Side-chain replacements in a minibinder against a Brevibacterium excisionase-family protein

The target was a DNA binding domain-containing protein of the excisionase family from Brevibacterium.

Target sequence: MNTTKEAQEPLTLSSQEAAAMIPMGINQFRAAVRRGEIPHVKLGTKIRIPRRRFLDFINGEEES

Starting binder sequence: SSEEELRELLRLVRKQVRASADDGSLRRRFLEVRRDLEAGAGDPRRAAEIALRKVERIIREAPEPSVQVYVFLLQLQELVASS

The two are predicted to dock like this:
Amino acid sequence: MNTTKEAQEPLTLSSQEAAAMIPMGINQFRAAVRRGEIPHVKLGTKIRIPRRRFLDFINGEEES
Amino acid sequence: SSEEELRELLRLVRKQVRASADDGSLRRRFLEVRRDLEAGAGDPRRAAEIALRKVERIIREAPEPSVQVYVFLLQLQELVASS
Repeated sequence: MNTTKEAQEPLTLSSQEAAAMIPMGINQFRAAVRRGEIPHVKLGTKIRIPRRRFLDFINGEEES
Repeated sequence: SSEEELRELLRLVRKQVRASADDGSLRRRFLEVRRDLEAGAGDPRRAAEIALRKVERIIREAPEPSVQVYVFLLQLQELVASS
């Protein structure tokens, strides 16, 4: 029935959108992105957070 | 169930104890949180409330807490809020 549920949601998030999912301030979040702790992709000068990979990361799925 | 959530929180705090192995002060703080959660089997929400305040203090006082500390805080907040 809802196998396309994830397809209805954006494939990536802004840093602000991703930071809102955890109790972390946006400056702390951006610092964590810069030091490579948070999965991200660069699209030109913008940073996007891959939604599915980020959710796996915060749910503790092997953090590898 | 709240007991299953507490078990998951215990897994997470043990991870934080391991991750803080080279910072003795931080390691001691997470060991206190682990002890509180271990003592809380009869009242997991109360145990999570106590742990939540200690983790908030850790975040406030640490120079750059890892993202996984904030994820642990989120899981504590979710157990406290569930009813």

All structures and outcomes described here were computed, and none was measured.

The first variant carried E64G, in a binder loop where the glutamate had formed a salt bridge with target R35. It was expected to be a weaker binder than the starting design, which remained the reference, meaning the best design so far. The glycine variant could not be placed on the target with confidence. Removal of the charge pair was a plausible cause, although glycine may also have loosened the loop.

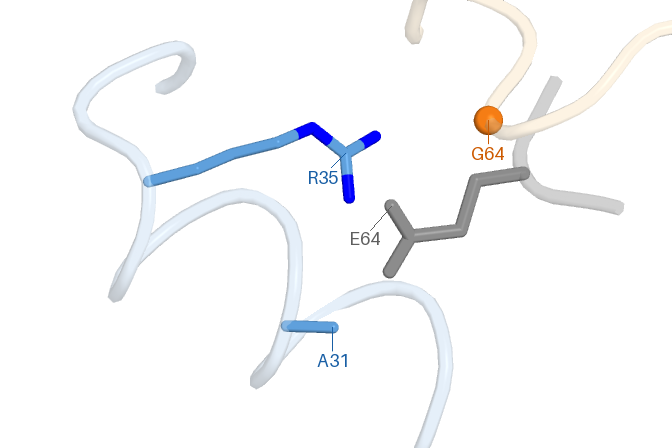
E64G beside target A31 and R35, with the old side chain in gray, the new one in orange and target residues in blue. Throughout, dashed lines are the polar contacts of just the one model drawn; a bond that most other predictions lack is treated as absent in the text.

K15R exchanged one basic residue for another in binder helix 1, where the lysine had made a salt bridge with target E63. Predicted affinity was about the same, and the replacement was not kept. The arginine found no steady partner, while binder R11 gained a hydrogen bond to the backbone of target G60. The lost and gained interactions may have roughly cancelled.

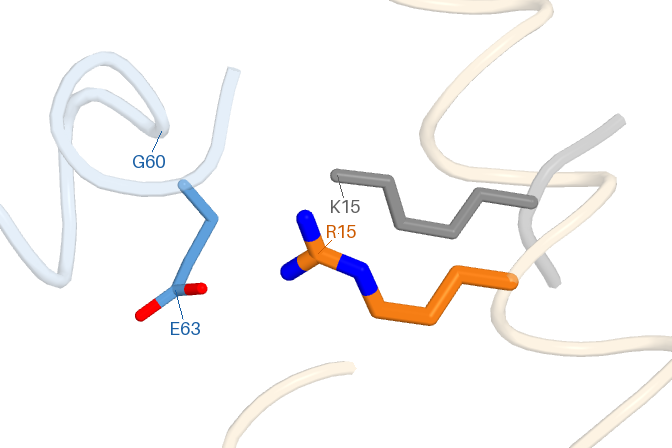
Binder replacement K15R with target G60 and E63.

In binder helix 4, V71W put tryptophan in place of a valine that had rested against target I58. The modelled interaction got weaker, so the valine stayed. No reliable bound arrangement emerged, which suggested that the indole ring was hard to accommodate where a small branched side chain had fitted.

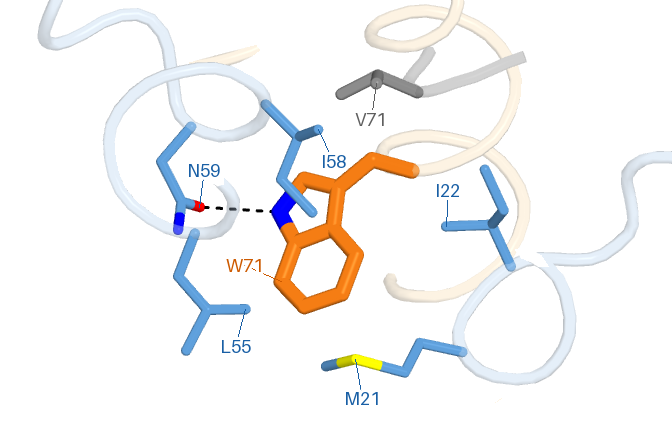
Binder replacement V71W with target M21, I22, L55, I58 and N59.

V71Y replaced the same valine, the neighbour of target I58, with tyrosine. Predicted affinity was essentially unchanged, and the starting design remained the reference. However, the binder sat differently on the target, with Y71 against target V41 and L43. The ring had apparently been accommodated on another hydrophobic patch, so the tie was no evidence that it fitted the original site.

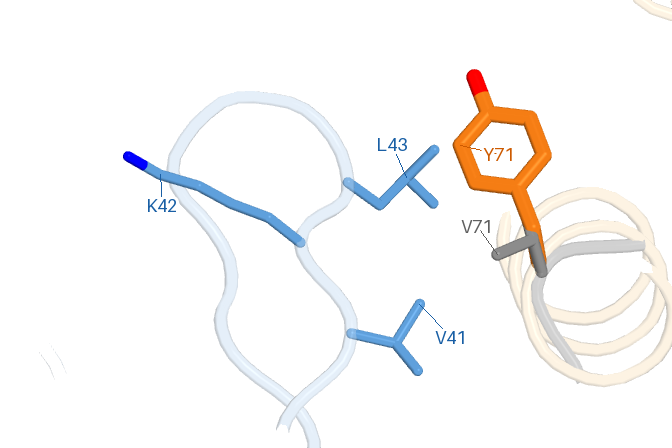
V71Y with target V41, K42 and L43, the earlier binder superimposed on the variant's pose.

E8T altered a helix 1 glutamate that had made no lasting contact with the target. The replacement was predicted to stabilize the complex, and this variant became the reference. T8 only grazed target N59, but new packing appeared elsewhere: binder E64 against target R35, binder Y70 against target I22, and binder L74 against target I58. The benefit therefore seemed largely indirect. Removing a negative charge near the target's acidic E61 to E63 stretch may have let the binder settle more closely.

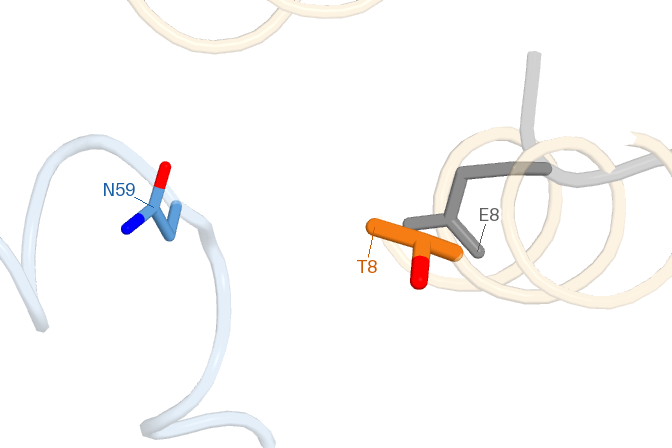
Binder replacement E8T with target N59.

Q68W introduced tryptophan in helix 4, where the glutamine had lightly brushed target F57. The result was a large predicted loss, and the variant was set aside. W68 made no consistent contact with the target, while binder Y70 and Q77 lost their packing against target I22 and P23, respectively. The bulky ring probably disturbed the seating of the helix without supplying an interaction in return.

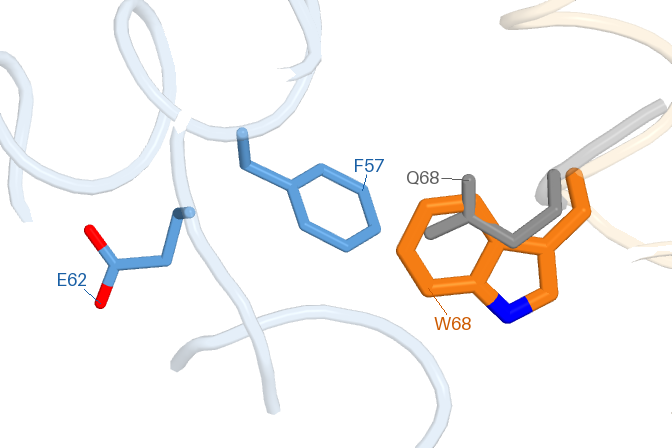
Binder replacement Q68W with target F57 and E62.

Further along helix 4, Q75R replaced a glutamine that had hydrogen-bonded to the backbone of target I58 and lain against N59. Predicted affinity was lower, and Q75 was retained. The arginine preserved those contacts and added a hydrogen bond to the backbone of target N59, while binder Q68 settled against target F57. However, packing was lost between binder Y70 and target I22, binder L74 and target I58, and binder Q77 and target P23. The local gains seemed to be outweighed by poorer hydrophobic contact along the helix.

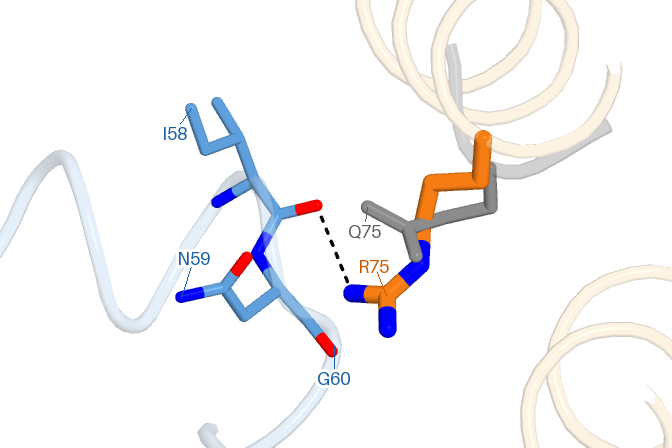
Binder replacement Q75R with target I58, N59 and G60.

L73K placed lysine at a helix 4 position where leucine had leaned on target P23. The modelled interaction got stronger, and the reference now carried E8T+L73K. Lysine still lay against the proline, although binder Q77 no longer packed there. The contacts did not explain the gain. Possibly the methylene groups of lysine preserved the packing while its charged tip suited a partly exposed position better than leucine had.

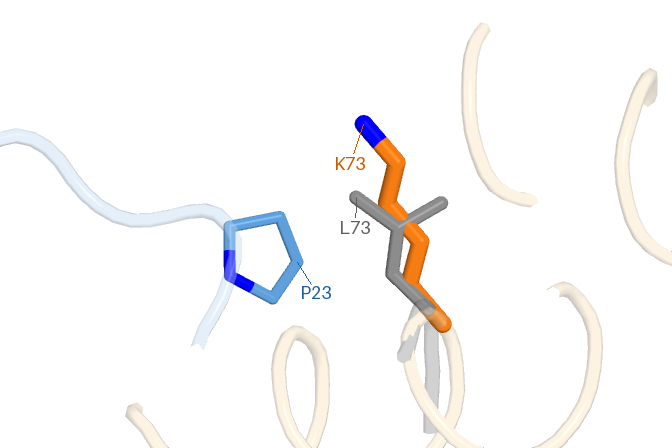
Binder replacement L73K with target P23.

V71F was made on this new reference, in which the valine contacted both F57 and I58 of the target. The variant was expected to be a much weaker binder and was dropped. Its position on the target could not be established with confidence. Taken with the tryptophan and tyrosine variants, this suggested that the site had too little room for an aromatic ring, since none had given a convincing complex in the original orientation.

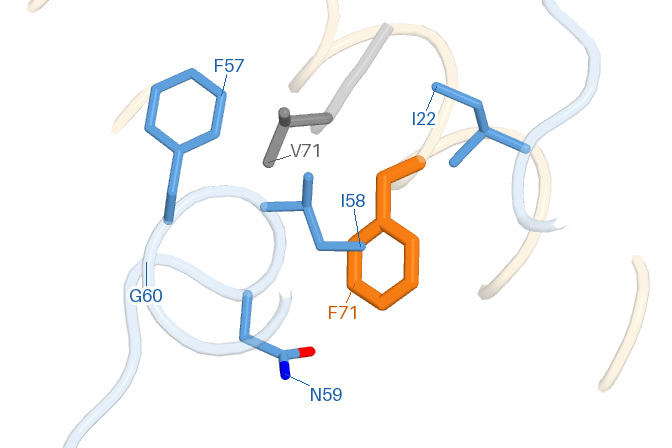
Binder replacement V71F with target I22, F57, I58, N59 and G60.

V67N changed a helix 4 valine that had nestled among target M24, E37, I38 and F57 and formed a backbone hydrogen bond with E37. The replacement was predicted to destabilize the complex severely, leaving the reference as it was. No dependable binding mode was found. Asparagine is close to valine in size, so the likely difficulty was burying a polar amide in largely nonpolar surroundings.

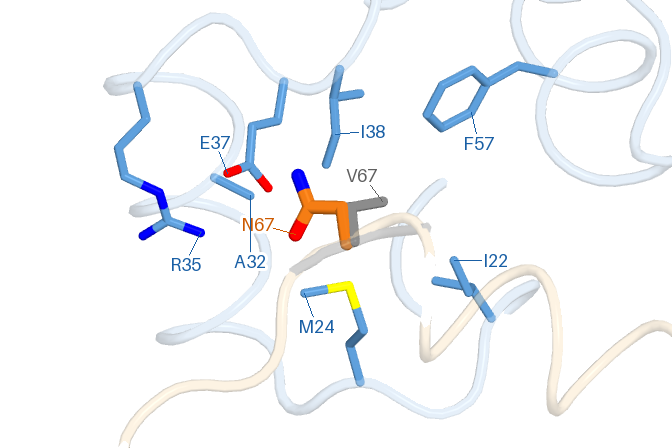
V67N superimposed on the reference pose, with target I22, M24, A32, R35, E37, I38 and F57.

V67H put histidine into the same pocket, where valine had touched target M24, E37, I38 and F57. Predicted affinity was far lower, and valine was again retained. The placement of this variant was also uncertain. Because imidazole is both larger and more polar than the valine side chain, the results at this position together pointed to a need for a compact hydrophobic residue.

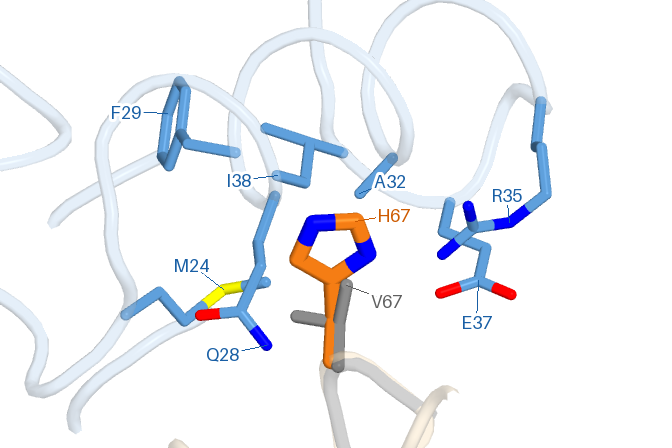
V67H superimposed on the reference pose, with target M24, Q28, F29, A32, R35, E37 and I38.

K73A shortened the binder side chain that had lain across target P23 to a methyl group. This gave a large predicted loss, so the lysine was kept. Alanine made no steady contact with the target, and binder Y70 and L74 lost their hold on target I22 and P23, respectively. Since leucine and lysine had both reached the proline, the position appeared to need enough aliphatic length to cover it and support the neighbouring packing.

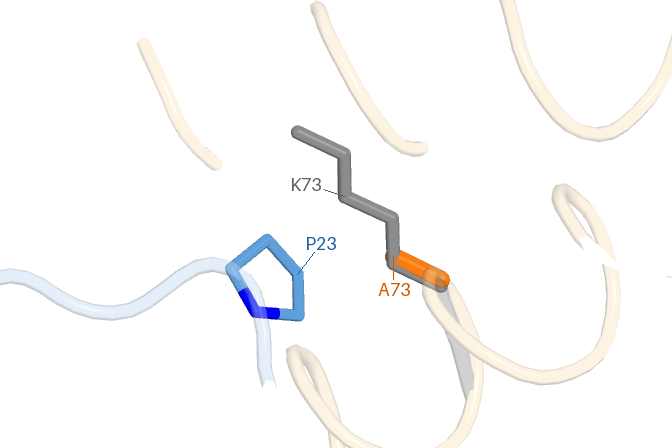
Binder replacement K73A with target P23.

K15R was then made in the E8T+L73K reference, where K15 had no persistent contact with the target. The variant was expected to be a stronger binder and became the new reference. R15 hydrogen-bonded to the backbone of target G60, lay against target E63 and formed a salt bridge with it. Binder R18 also gained a salt bridge to E63. The reach and multiple hydrogen-bond donors of arginine probably suited this acidic tail. The same replacement had been neutral in the starting design, where lysine already paired with E63, so its value apparently depended on the rest of the binder.

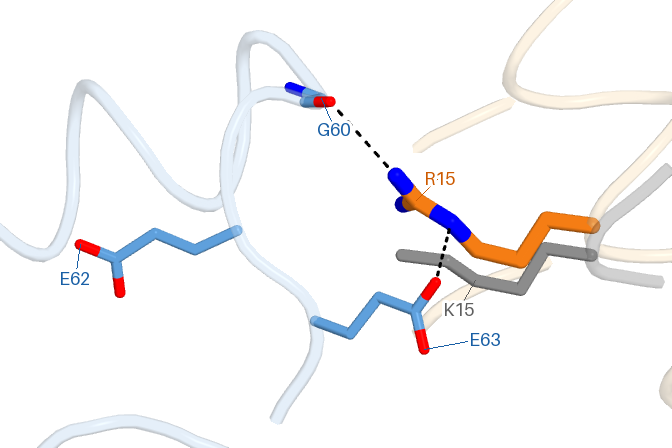
Binder replacement K15R with target G60, E62 and E63.

Q77Y replaced a helix 4 glutamine that by now made only glancing contact with target P23. The modelled interaction got much weaker, and the replacement was not carried forward. Tyrosine found no stable partner on the target. Binder V67 gained contact with target A32, but binder R15 lost its hydrogen bond to the backbone of target G60. These distant changes hinted at a shift of the binder, although they did not clearly account for the size of the loss.

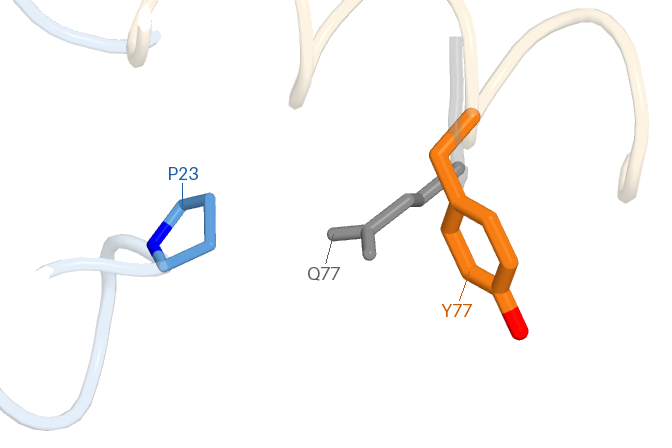
Binder replacement Q77Y with target P23.

L74Y exchanged the helix 4 leucine that had bridged target P23 and I58 for tyrosine. It was predicted to destabilize the complex greatly, and the reference was unchanged. Tyrosine still touched both residues, but binder Y70 no longer packed against target I22. Keeping the same neighbours thus did not guarantee the same fit, and the flat, hydroxyl-bearing ring may have matched this surface less well than leucine.

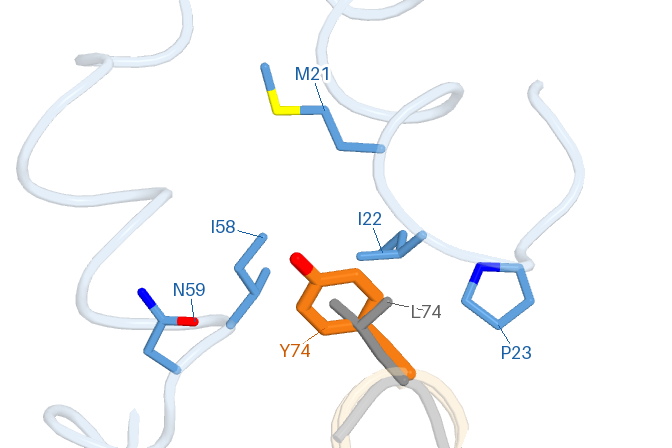
Binder replacement L74Y with target M21, I22, P23, I58 and N59.

R15N substituted asparagine for the helix 1 arginine that had engaged the backbone of target G60 and paired with target E63. Predicted affinity was lower, and arginine was retained. N15 had no lasting contact with the target, presumably because a short, neutral side chain could neither reach the tail nor complement its charge.

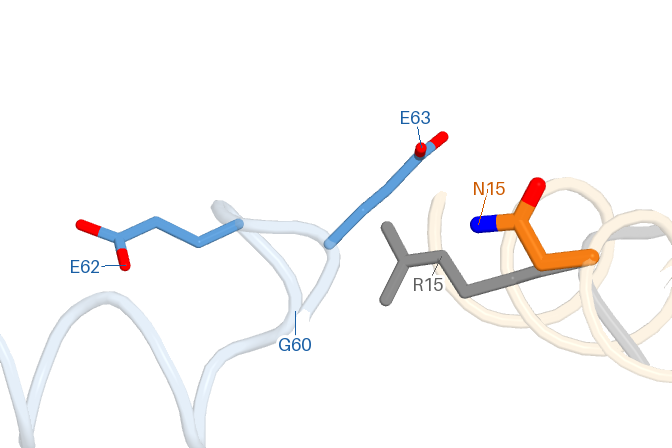
Binder replacement R15N with target G60, E62 and E63.

The best design overall carried E8T+K15R+L73K. It was expected to be a much stronger binder than the starting design, and its interface was modelled with confidence.

Final binder sequence: SSEEELRTLLRLVRRQVRASADDGSLRRRFLEVRRDLEAGAGDPRRAAEIALRKVERIIREAPEPSVQVYVFKLQLQELVASS

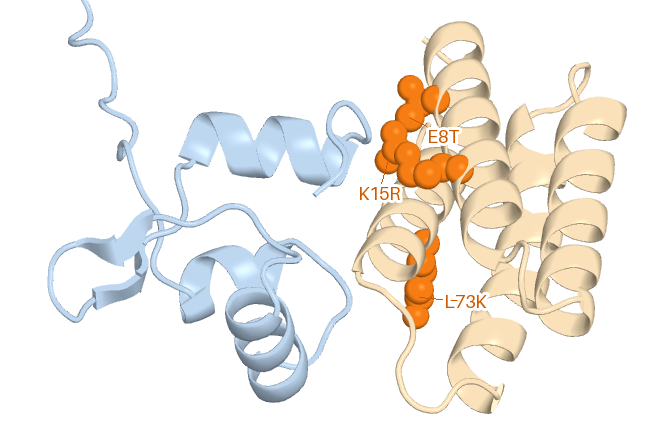
The whole final complex, with the target in pale blue, the binder in pale orange and side chains that differ from the start as orange spheres.

Taken together, the predictions favored a binder whose helix 4 fitted closely against the target's hydrophobic surface. This called for a compact nonpolar residue at binder position 67, among target M24, E37, I38 and F57, another at 71 against target F57 and I58, and leucine at 74 between target P23 and I58. Position 73 needed enough length to reach P23, with lysine preferred to leucine. Binder Y70 covered target I22, P23 and M24 and hydrogen-bonded to Q28, although it was never varied.

Around this core, the predictions favored complementary polar groups: binder E64 opposite target R35, binder Q75 at the backbone of target I58, and binder R11, R15 and R18 facing G60 and E63 of the target's tail, with threonine rather than glutamate at binder position 8. They argued against polar residues at binder position 67, short side chains at 15, 64 and 73, arginine at 75, and aromatic rings at 68, 71, 74 and 77, which either weakened the modelled interaction or moved the binder without benefit.